Fitting a minibinder to a bacterial GST N-terminal domain-containing protein

How do you grip a surface where prolines and valines lie among glutamines and charged side chains? A binder has to cover the nonpolar patches without stranding the polar groups that it takes out of water. That is the problem posed by our target, a bacterial GST N-terminal domain-containing protein. All structures and binding outcomes here are computed, not measured.

The target sequence is: MQLIGMLDSPYVRRVAISLQLLELRFEHRALSVFSTFDEFQRINPLVKAPTLICDDGTVLIDSGLILDYAETLAAPRSLMPSALAPRTQALRRIGLALAACEKSVQVVYEHNLRPREKLHQPWLERVTGQLHAALQALQDEWEGRVPELSEANIDQAAVSTAVAWQFAVQMLPELIDPARYPALVELSTRAERLAPFRAAPHGLGTCSDSA

Our 94-residue minibinder starts as: GVEELLAALEEIYNTALALKREMERTGNDALAEQYAGLINRVARYYNVVKKRGGSPDEIAAYATFIDNFEDQLAALERDSRKFIRELKRLGLYR

Structure prediction before any mutation:
């Protein structure tokens, strides 16, 4: 199967990391061989949804749907808790991580696509405030609860949180003070040391061979 | 310390810039653009580290981002070496 998209997207990156943790084989390509996919991905250069081409040729779009497919394919291996209570907590944390990604994208849009920031100052302040609110909600979820992480125990909530944190800081280093979010720093530091994360660094690239 | 972090960022910047120029010279505009993106992020982060300085906790956080920048550079270097090897195989590299 083929993963299409670049690792500067947190959605592509969380898929690339998750496929490795699920021990699924994939080829990672920056661009589709089909011109229609290349045209589609150029429409929104700030946020690029991952595309998965399955072995039967079926095309899946959206990181959540791709990971649902990957969980089914990898069973009984899973990044999700099976019991309802811890699974519900994981779903809440994933939702907050993805919300932080969306707010980071909105702030990047205001900074990078507007030549005259003064004309849109109230919007920038509002979206920046929403970004900090999302990061604070994640900090509150993980404060005092950051586990030791290994490839064997990391779950999708930790993957998605670490990816969201790294994306936000890589794209908005002037706006995000790590000292405000010590649990996110701790979680990201532990997660980013794992081989699947190091094989898929943030940036305009693809997952490397871990060998 | 902070000076070690700034020195590491400068080295990443200079290496990426040299490789960007090599990709432009050999006609790989896609890789050159990828190096340009890394250069921009490294330069921005350099200025943040220089302005804030660092408590021990801030230095530990900054070190994590430098490791990620090194991984980004390593991935681009592998792609650049593959590209140059192919040019040499085809007799197109000087």
């Amino acid at each position: 199967m083929q993963l299409i998209g670049m690792l500067d997207s947190p959605y592509v990156r969380r898929v690339a990391i998750s496929l490795q943790l699920l021990e699924l084989r994939f080829e990672h390509r920056a661009l589709s061989v089909f011109s229609t996919f290349d045209e589609f991905q150029r429409i929104n250069p700030l946020v690029k949804a991952p595309t998965l081409i399955c072995d039967d040729g079926t095309v899946l779009i959206d990181s959540g749907l791709i990971l649902d497919y990957a969980e089914t394919l990898a069973a009984p291996r899973s990044l999700m808790p099976s019991a309802l209570a811890p699974r519900t907590q994981a779903l809440r944390r994933i939702g907050l991580a993805l919300a932080a990604c969306e707010k980071s994208v909105q702030v990047v849009y205001e900074h990078n696509l507007r030549p005259r920031e003064k004309l849109h100052q109230p919007w920038l302040e509002r979206v920046t405030g929403q970004l900090h609110a999302a990061l604070q909600a994640l900090q509150d979820e993980w404060e005092g609860r950051v586990p030791e992480l290994s490839e064997a125990n990391i779950d999708q909530a930790a993957v998605s949180t670490a990816v969201a944190w790294q994306f936000a800081v890589q794209m908005l280093p002037e706006l995000i003070d790590p000292a405000r979010y010590p649990a996110l720093v701790e979680l990201s530091t532990r997660a980013e040391r794992l081989a699947p994360f190091r094989a898929a660094p943030h940036g305009l690239g693809t997952c490397s061979d871990s060998a | 310390g902070v000076e070690e972090l700034l020195a590491a960022l400068e080295e990443i910047y200079n290496t990426a810039l040299a490789l960007k120029r090599e990709m432009e010279r050999t006609g790989n505009d896609a890789l050159a653009e990828q190096y340009a993106g890394l250069i921009n992020r490294v330069a921005r982060y350099y200025n943040v580290v220089k302005k804030r300085g660092g408590s021990p906790d801030e230095i530990a956080a900054y070190a994590t981002f430098i490791d990620n920048f090194e991984d980004q550079l390593a991935a681009l270097e592998r792609d650049s070496r593959k590209f140059i090897r192919e040019l040499k195989r085809l007799g197109l590299y000087r």

Its second and third helices face the target. Each candidate makes replacements in the binder, always starting from the best design so far.

1. We begin with R41V and F65G. R41, on helix 2, rests against target H202, and F65, on helix 3, against target V169 and P178. Here the pair sharply lowers predicted binding. No reliable bound arrangement emerges. Glycine may empty a nonpolar contact and loosen the helix, although either replacement could be responsible. We keep the starting design.

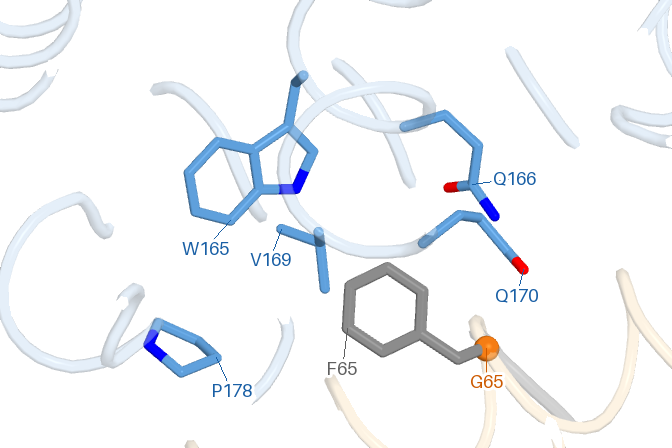
F65G overlaid on the earlier pose, with the old side chain gray, the new residue orange and target residues, including V169 and P178, blue. Only one of the repeated predictions is pictured each time, with dashes for its possible hydrogen bonds; some don't hold up in repeat predictions, and the text doesn't count them.

2. Now take F65A with D67S. F65 touches target V169 and P178, while D67 has no regular partner. Put simply, the pair is predicted to make this binder stick far less tightly. Its placement is again uncertain. Alanine may be too small, though D67S could contribute, and we keep neither.

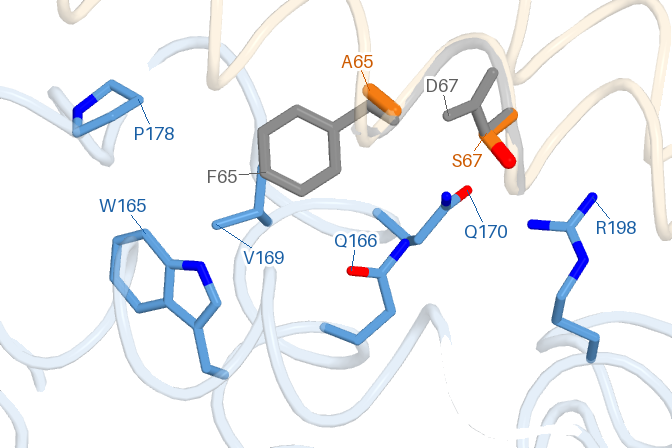
F65A and D67S overlaid on the earlier pose, near target V169, P178 and R198.

3. F65L alone alters that same contact with target V169 and P178. Against the best design so far, predicted binding is much stronger. Leucine meets target V169 and Q170, and binder Y45 gains a hydrogen bond to the V169 backbone. Leucine may fill the space while letting its neighbors settle better than the ring does. We carry it forward.

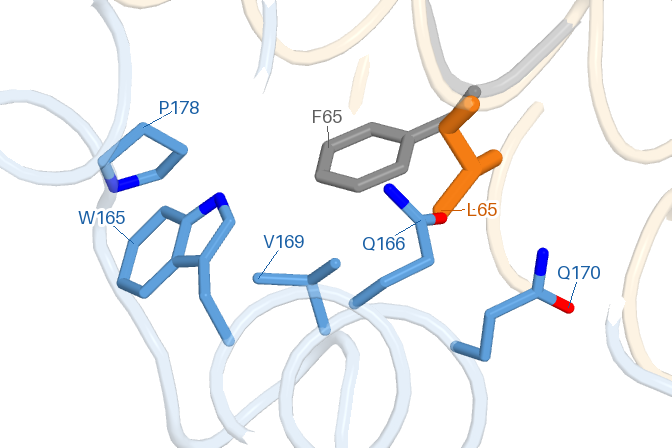
F65L beside target V169, Q170 and P178.

4. Q72E changes a helix 3 glutamine that lies against target H202 and hydrogen-bonds to its backbone and to target Q170. If the binder takes on Q72E, its engagement is expected to be severely impaired. No convincing complex forms. Glutamate adds a charge and cannot donate hydrogen bonds, which probably matters here. Q72 stays.

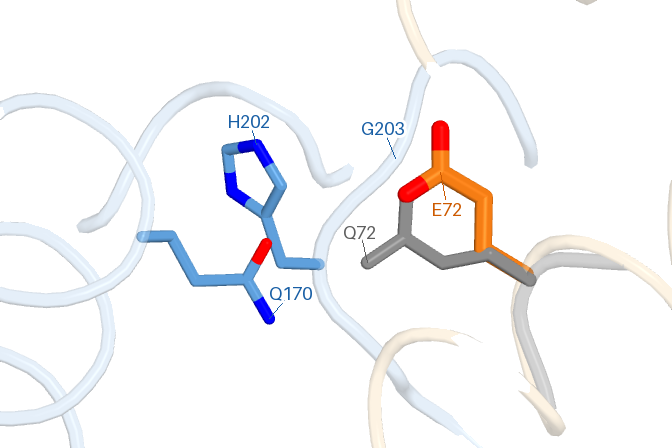
Q72E overlaid on the earlier pose, near target Q170 and H202.

5. Next come R44V and L65F. R44, on helix 2, touches target P173, hydrogen-bonds to the M171 backbone and forms a salt bridge with E174; L65 touches target V169 and Q170. The pair may render the binder far less potent, by prediction. Its placement is unresolved. Undoing the leucine probably hurts, obscuring the cost of losing arginine. We discard both.

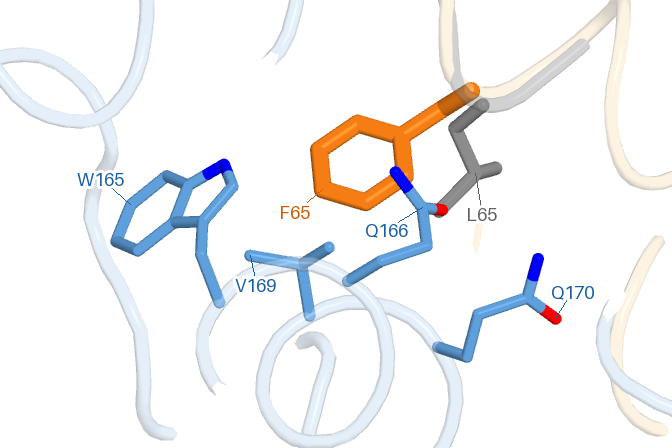
L65F overlaid on the earlier pose, near target V169 and Q170.

6. R44Y and Q72H change the residues that hold target M171, P173 and E174, and target Q170 and H202, respectively. Here the pair greatly lowers predicted binding. There is no dependable structure to inspect. Disturbing two hydrogen-bonding sites plausibly explains the loss, but we cannot separate them. Neither is kept.

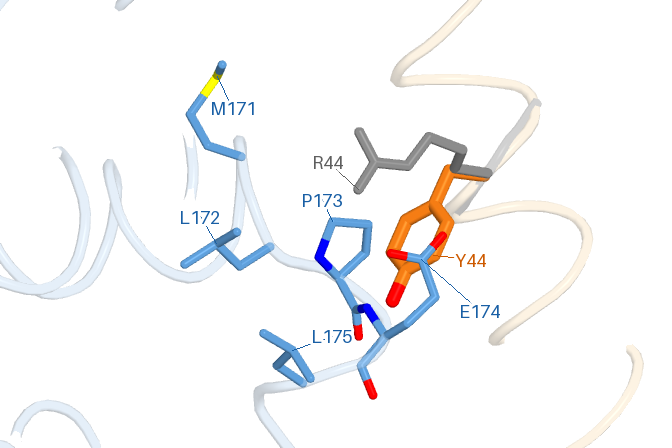
R44Y overlaid on the earlier pose, near target M171, P173 and E174.

7. Y62F removes the hydroxyl from a helix 3 tyrosine that leans on target P178. Put simply, the modelled binder sticks much less tightly. Phenylalanine makes no lasting contact, and binder R52 loses its hydrogen bond to the target E174 backbone. The hydroxyl may help position both residues, so tyrosine stays.

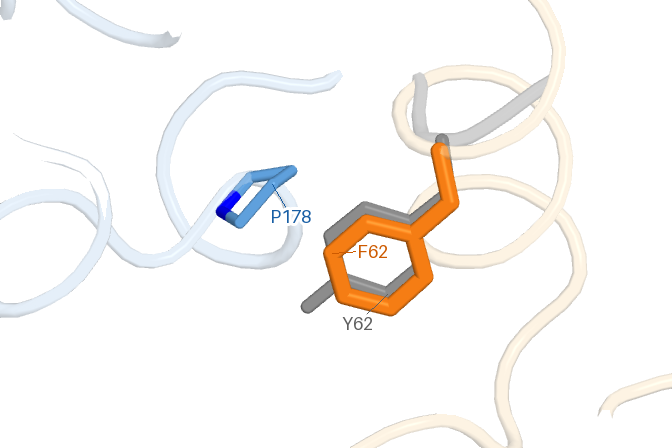
Y62F beside target P178.

8. Consider A30F and D57V. A30, on helix 2, has no regular partner, and D57, on helix 3, touches target P182. Compared with the best design so far, predicted binding is much stronger. V57 covers target P182 and V185, while F30 only grazes target S35. Valine plausibly suits that nonpolar patch better than a carboxylate, though neither replacement is tested alone. Both go forward.

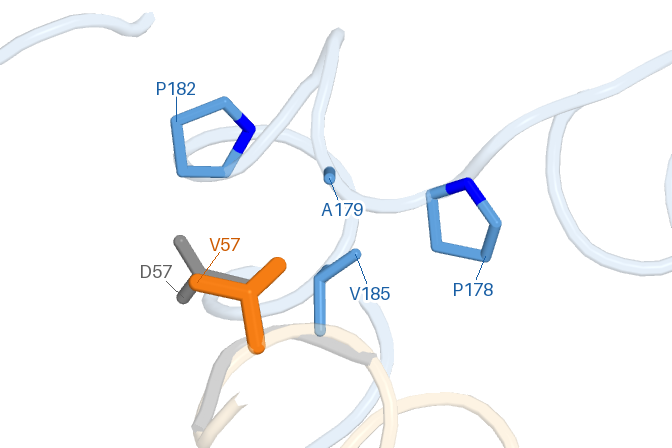
D57V beside target P182 and V185.

9. T26S changes a helix 1 residue without steady target contact, and E58Y a helix 3 glutamate near the like charge of target D177. If the binder takes on both, its predicted engagement is roughly preserved. Y58 hydrogen-bonds to D177 and touches target P178 and A179. The added contacts bring no evident benefit, and we leave the pair behind.

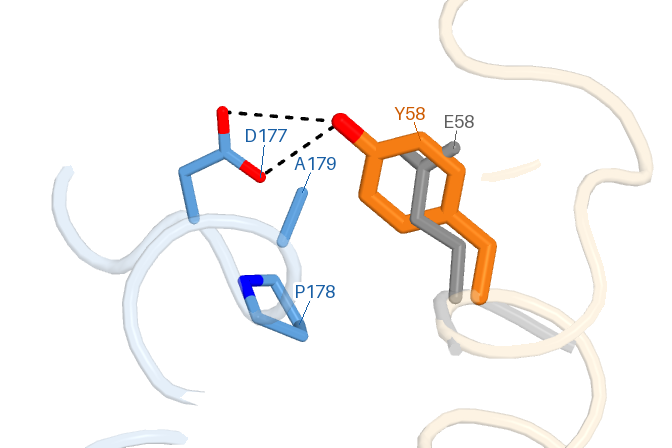
E58Y beside target D177, P178 and A179.

10. R52I replaces a helix 2 arginine that touches target D177 and hydrogen-bonds to the backbones of P173, E174 and I176. The prediction is that it renders the binder less potent. Isoleucine finds no stable contact, presumably because it lacks arginine's reach and donor groups. R52 stays.

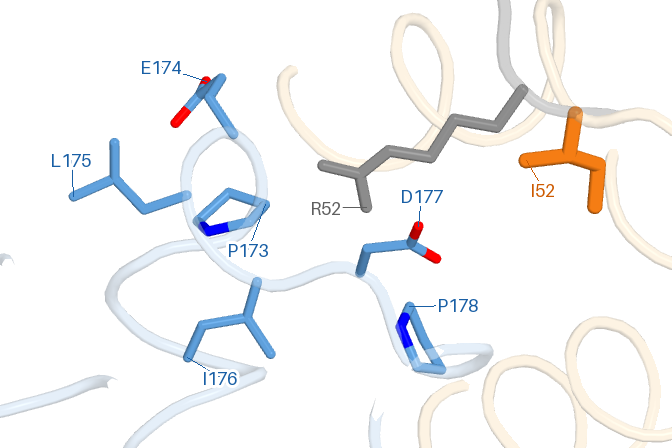
R52I near target P173, E174, I176 and D177.

11. This candidate pairs R44Y with E58L. R44 holds target M171, P173 and E174, and E58 sits near target D177. Here the pair steeply lowers computed binding. Y44 touches P173 and E174 without the hydrogen bond or salt bridge, L58 meets target P178 and A179, and binder V48 and R52 lose contacts. Tyrosine may suit this polar stretch poorly, although E58L could share the blame. We keep neither.

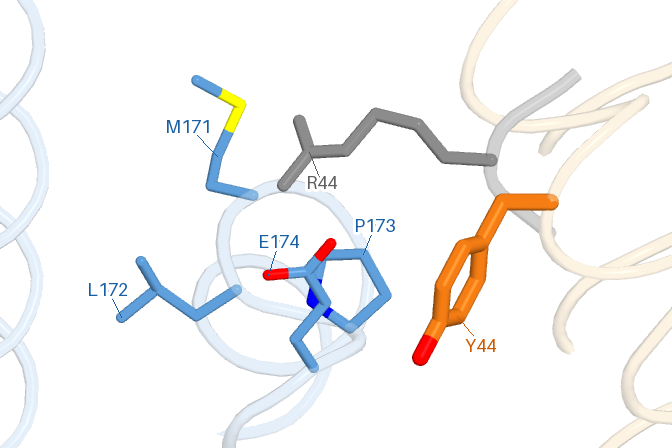
R44Y beside target M171, P173 and E174.

12. L19W enlarges a helix 1 residue with no consistent target contact. Put simply, the binder is predicted to stick about as before. Tryptophan finds no partner either, probably because it lies outside the interface. We retain leucine.

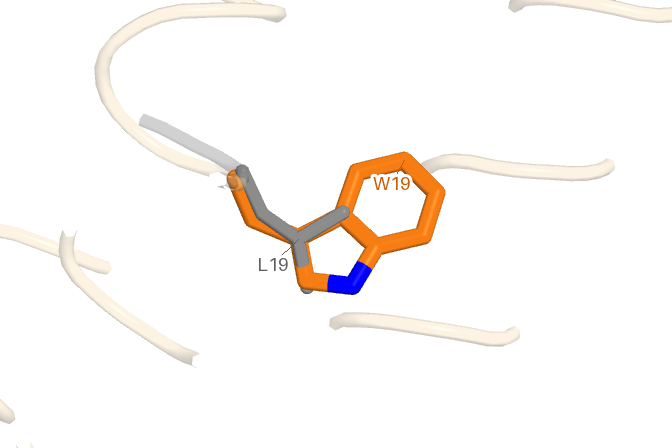
L19W, with no target residue close enough to draw.

13. Now take R44K with D71I. R44 engages target M171, P173 and E174; D71, on helix 3, touches target P201 and forms a salt bridge with R198. Against the best design so far, predicted binding is about equivalent. K44 keeps only P173, I71 still touches R198 and P201, and binder D67 takes over the R198 bridge. That handover and lysine's positive charge may cushion the losses. The pair is not adopted.

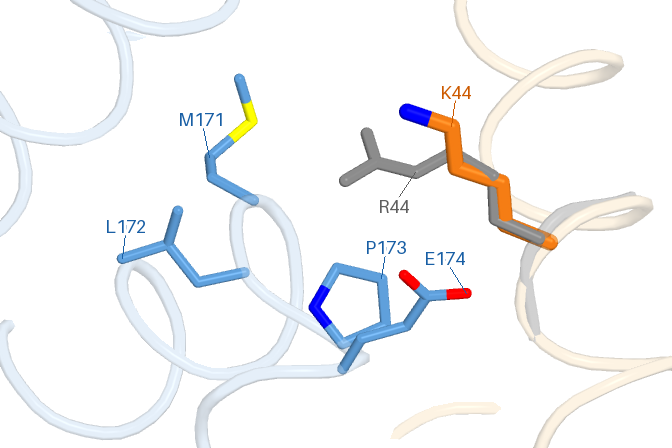
R44K beside target M171, P173 and E174.

14. Y45Q and R52F both fall on helix 2. Y45 touches target V169 and P173 and hydrogen-bonds to the V169 backbone; R52 bonds to the target backbone at P173, E174 and I176. With both replacements, engagement is expected to be roughly preserved. Q45 keeps the hydrogen bond, while F52 has no steady partner. The contacts do not explain why losing arginine is tolerated this time. We keep neither.

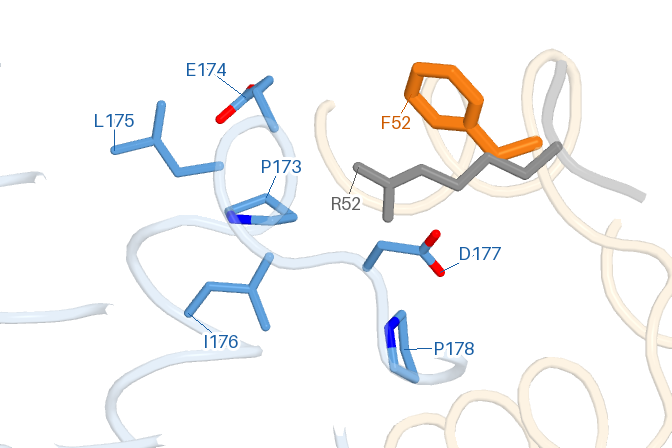
R52F near target P173, E174, I176 and D177.

15. Y45T changes that same tyrosine against target V169 and P173, and D79E lengthens a helix 3 residue with no regular partner. Together they may render the binder more potent, according to the prediction. T45 only brushes P173, E79 and binder F30 reach target L204, and binder R41 meets target Q170. Binder L65 loses V169, and N68 and Q72 give up some hydrogen bonding. The binder may be settling toward L204, through either replacement or both. We carry both forward.

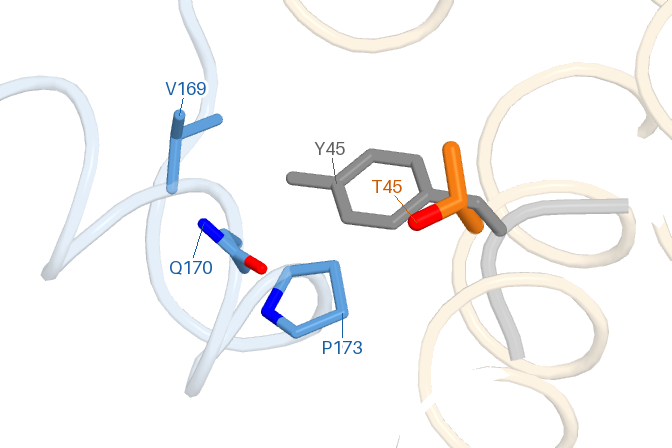
Y45T near target V169, Q170 and P173.

16. V42A trims a helix 2 residue without steady target contact, and E58R reverses a charge beside target D177 and A179. Here the pair keeps predicted binding about steady. R58 forms a salt bridge with D177, while A42 stays unengaged. The cost of taking water from the charges may offset their attraction. Neither is adopted.

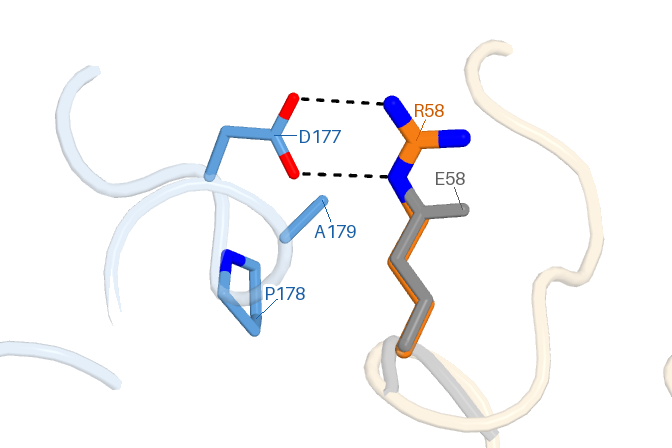
E58R beside target D177, P178 and A179.

The best design overall is candidate 15, which carries A30F, Y45T, D57V, F65L and D79E. It is predicted to bind far better than the start, with a confidently modelled interface.

Its sequence is: GVEELLAALEEIYNTALALKREMERTGNDFLAEQYAGLINRVARTYNVVKKRGGSPVEIAAYATLIDNFEDQLAALERESRKFIRELKRLGLYR

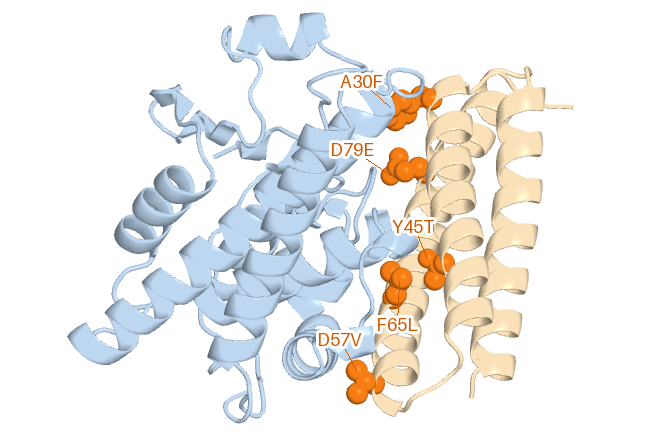
The whole final complex, with the target pale blue, the binder pale orange and side chains that differ from the start as orange spheres.

So what does this target want? On binder helix 3, the predictions favor leucine at 65 beside target Q170, tyrosine at 62 against target P178, and a neutral, hydrogen-bonding glutamine at 72 by target Q170 and H202. On helix 2, they favor long, positive side chains facing the target stretch from M171 to D177: arginine or perhaps lysine at 44, and arginine at 52, although one paired candidate does without it.

With evidence only from pairs, they also favor valine at 57 over target P182 and V185, threonine at 45, and phenylalanine at 30 and glutamate at 79 against target L204. Extra contacts from binder position 58 bring no evident gain. The predictions argue against phenylalanine at 62 or 65, glutamate at 72 and isoleucine at 52, and, less directly, against tiny residues at 65 and valine or tyrosine at 44.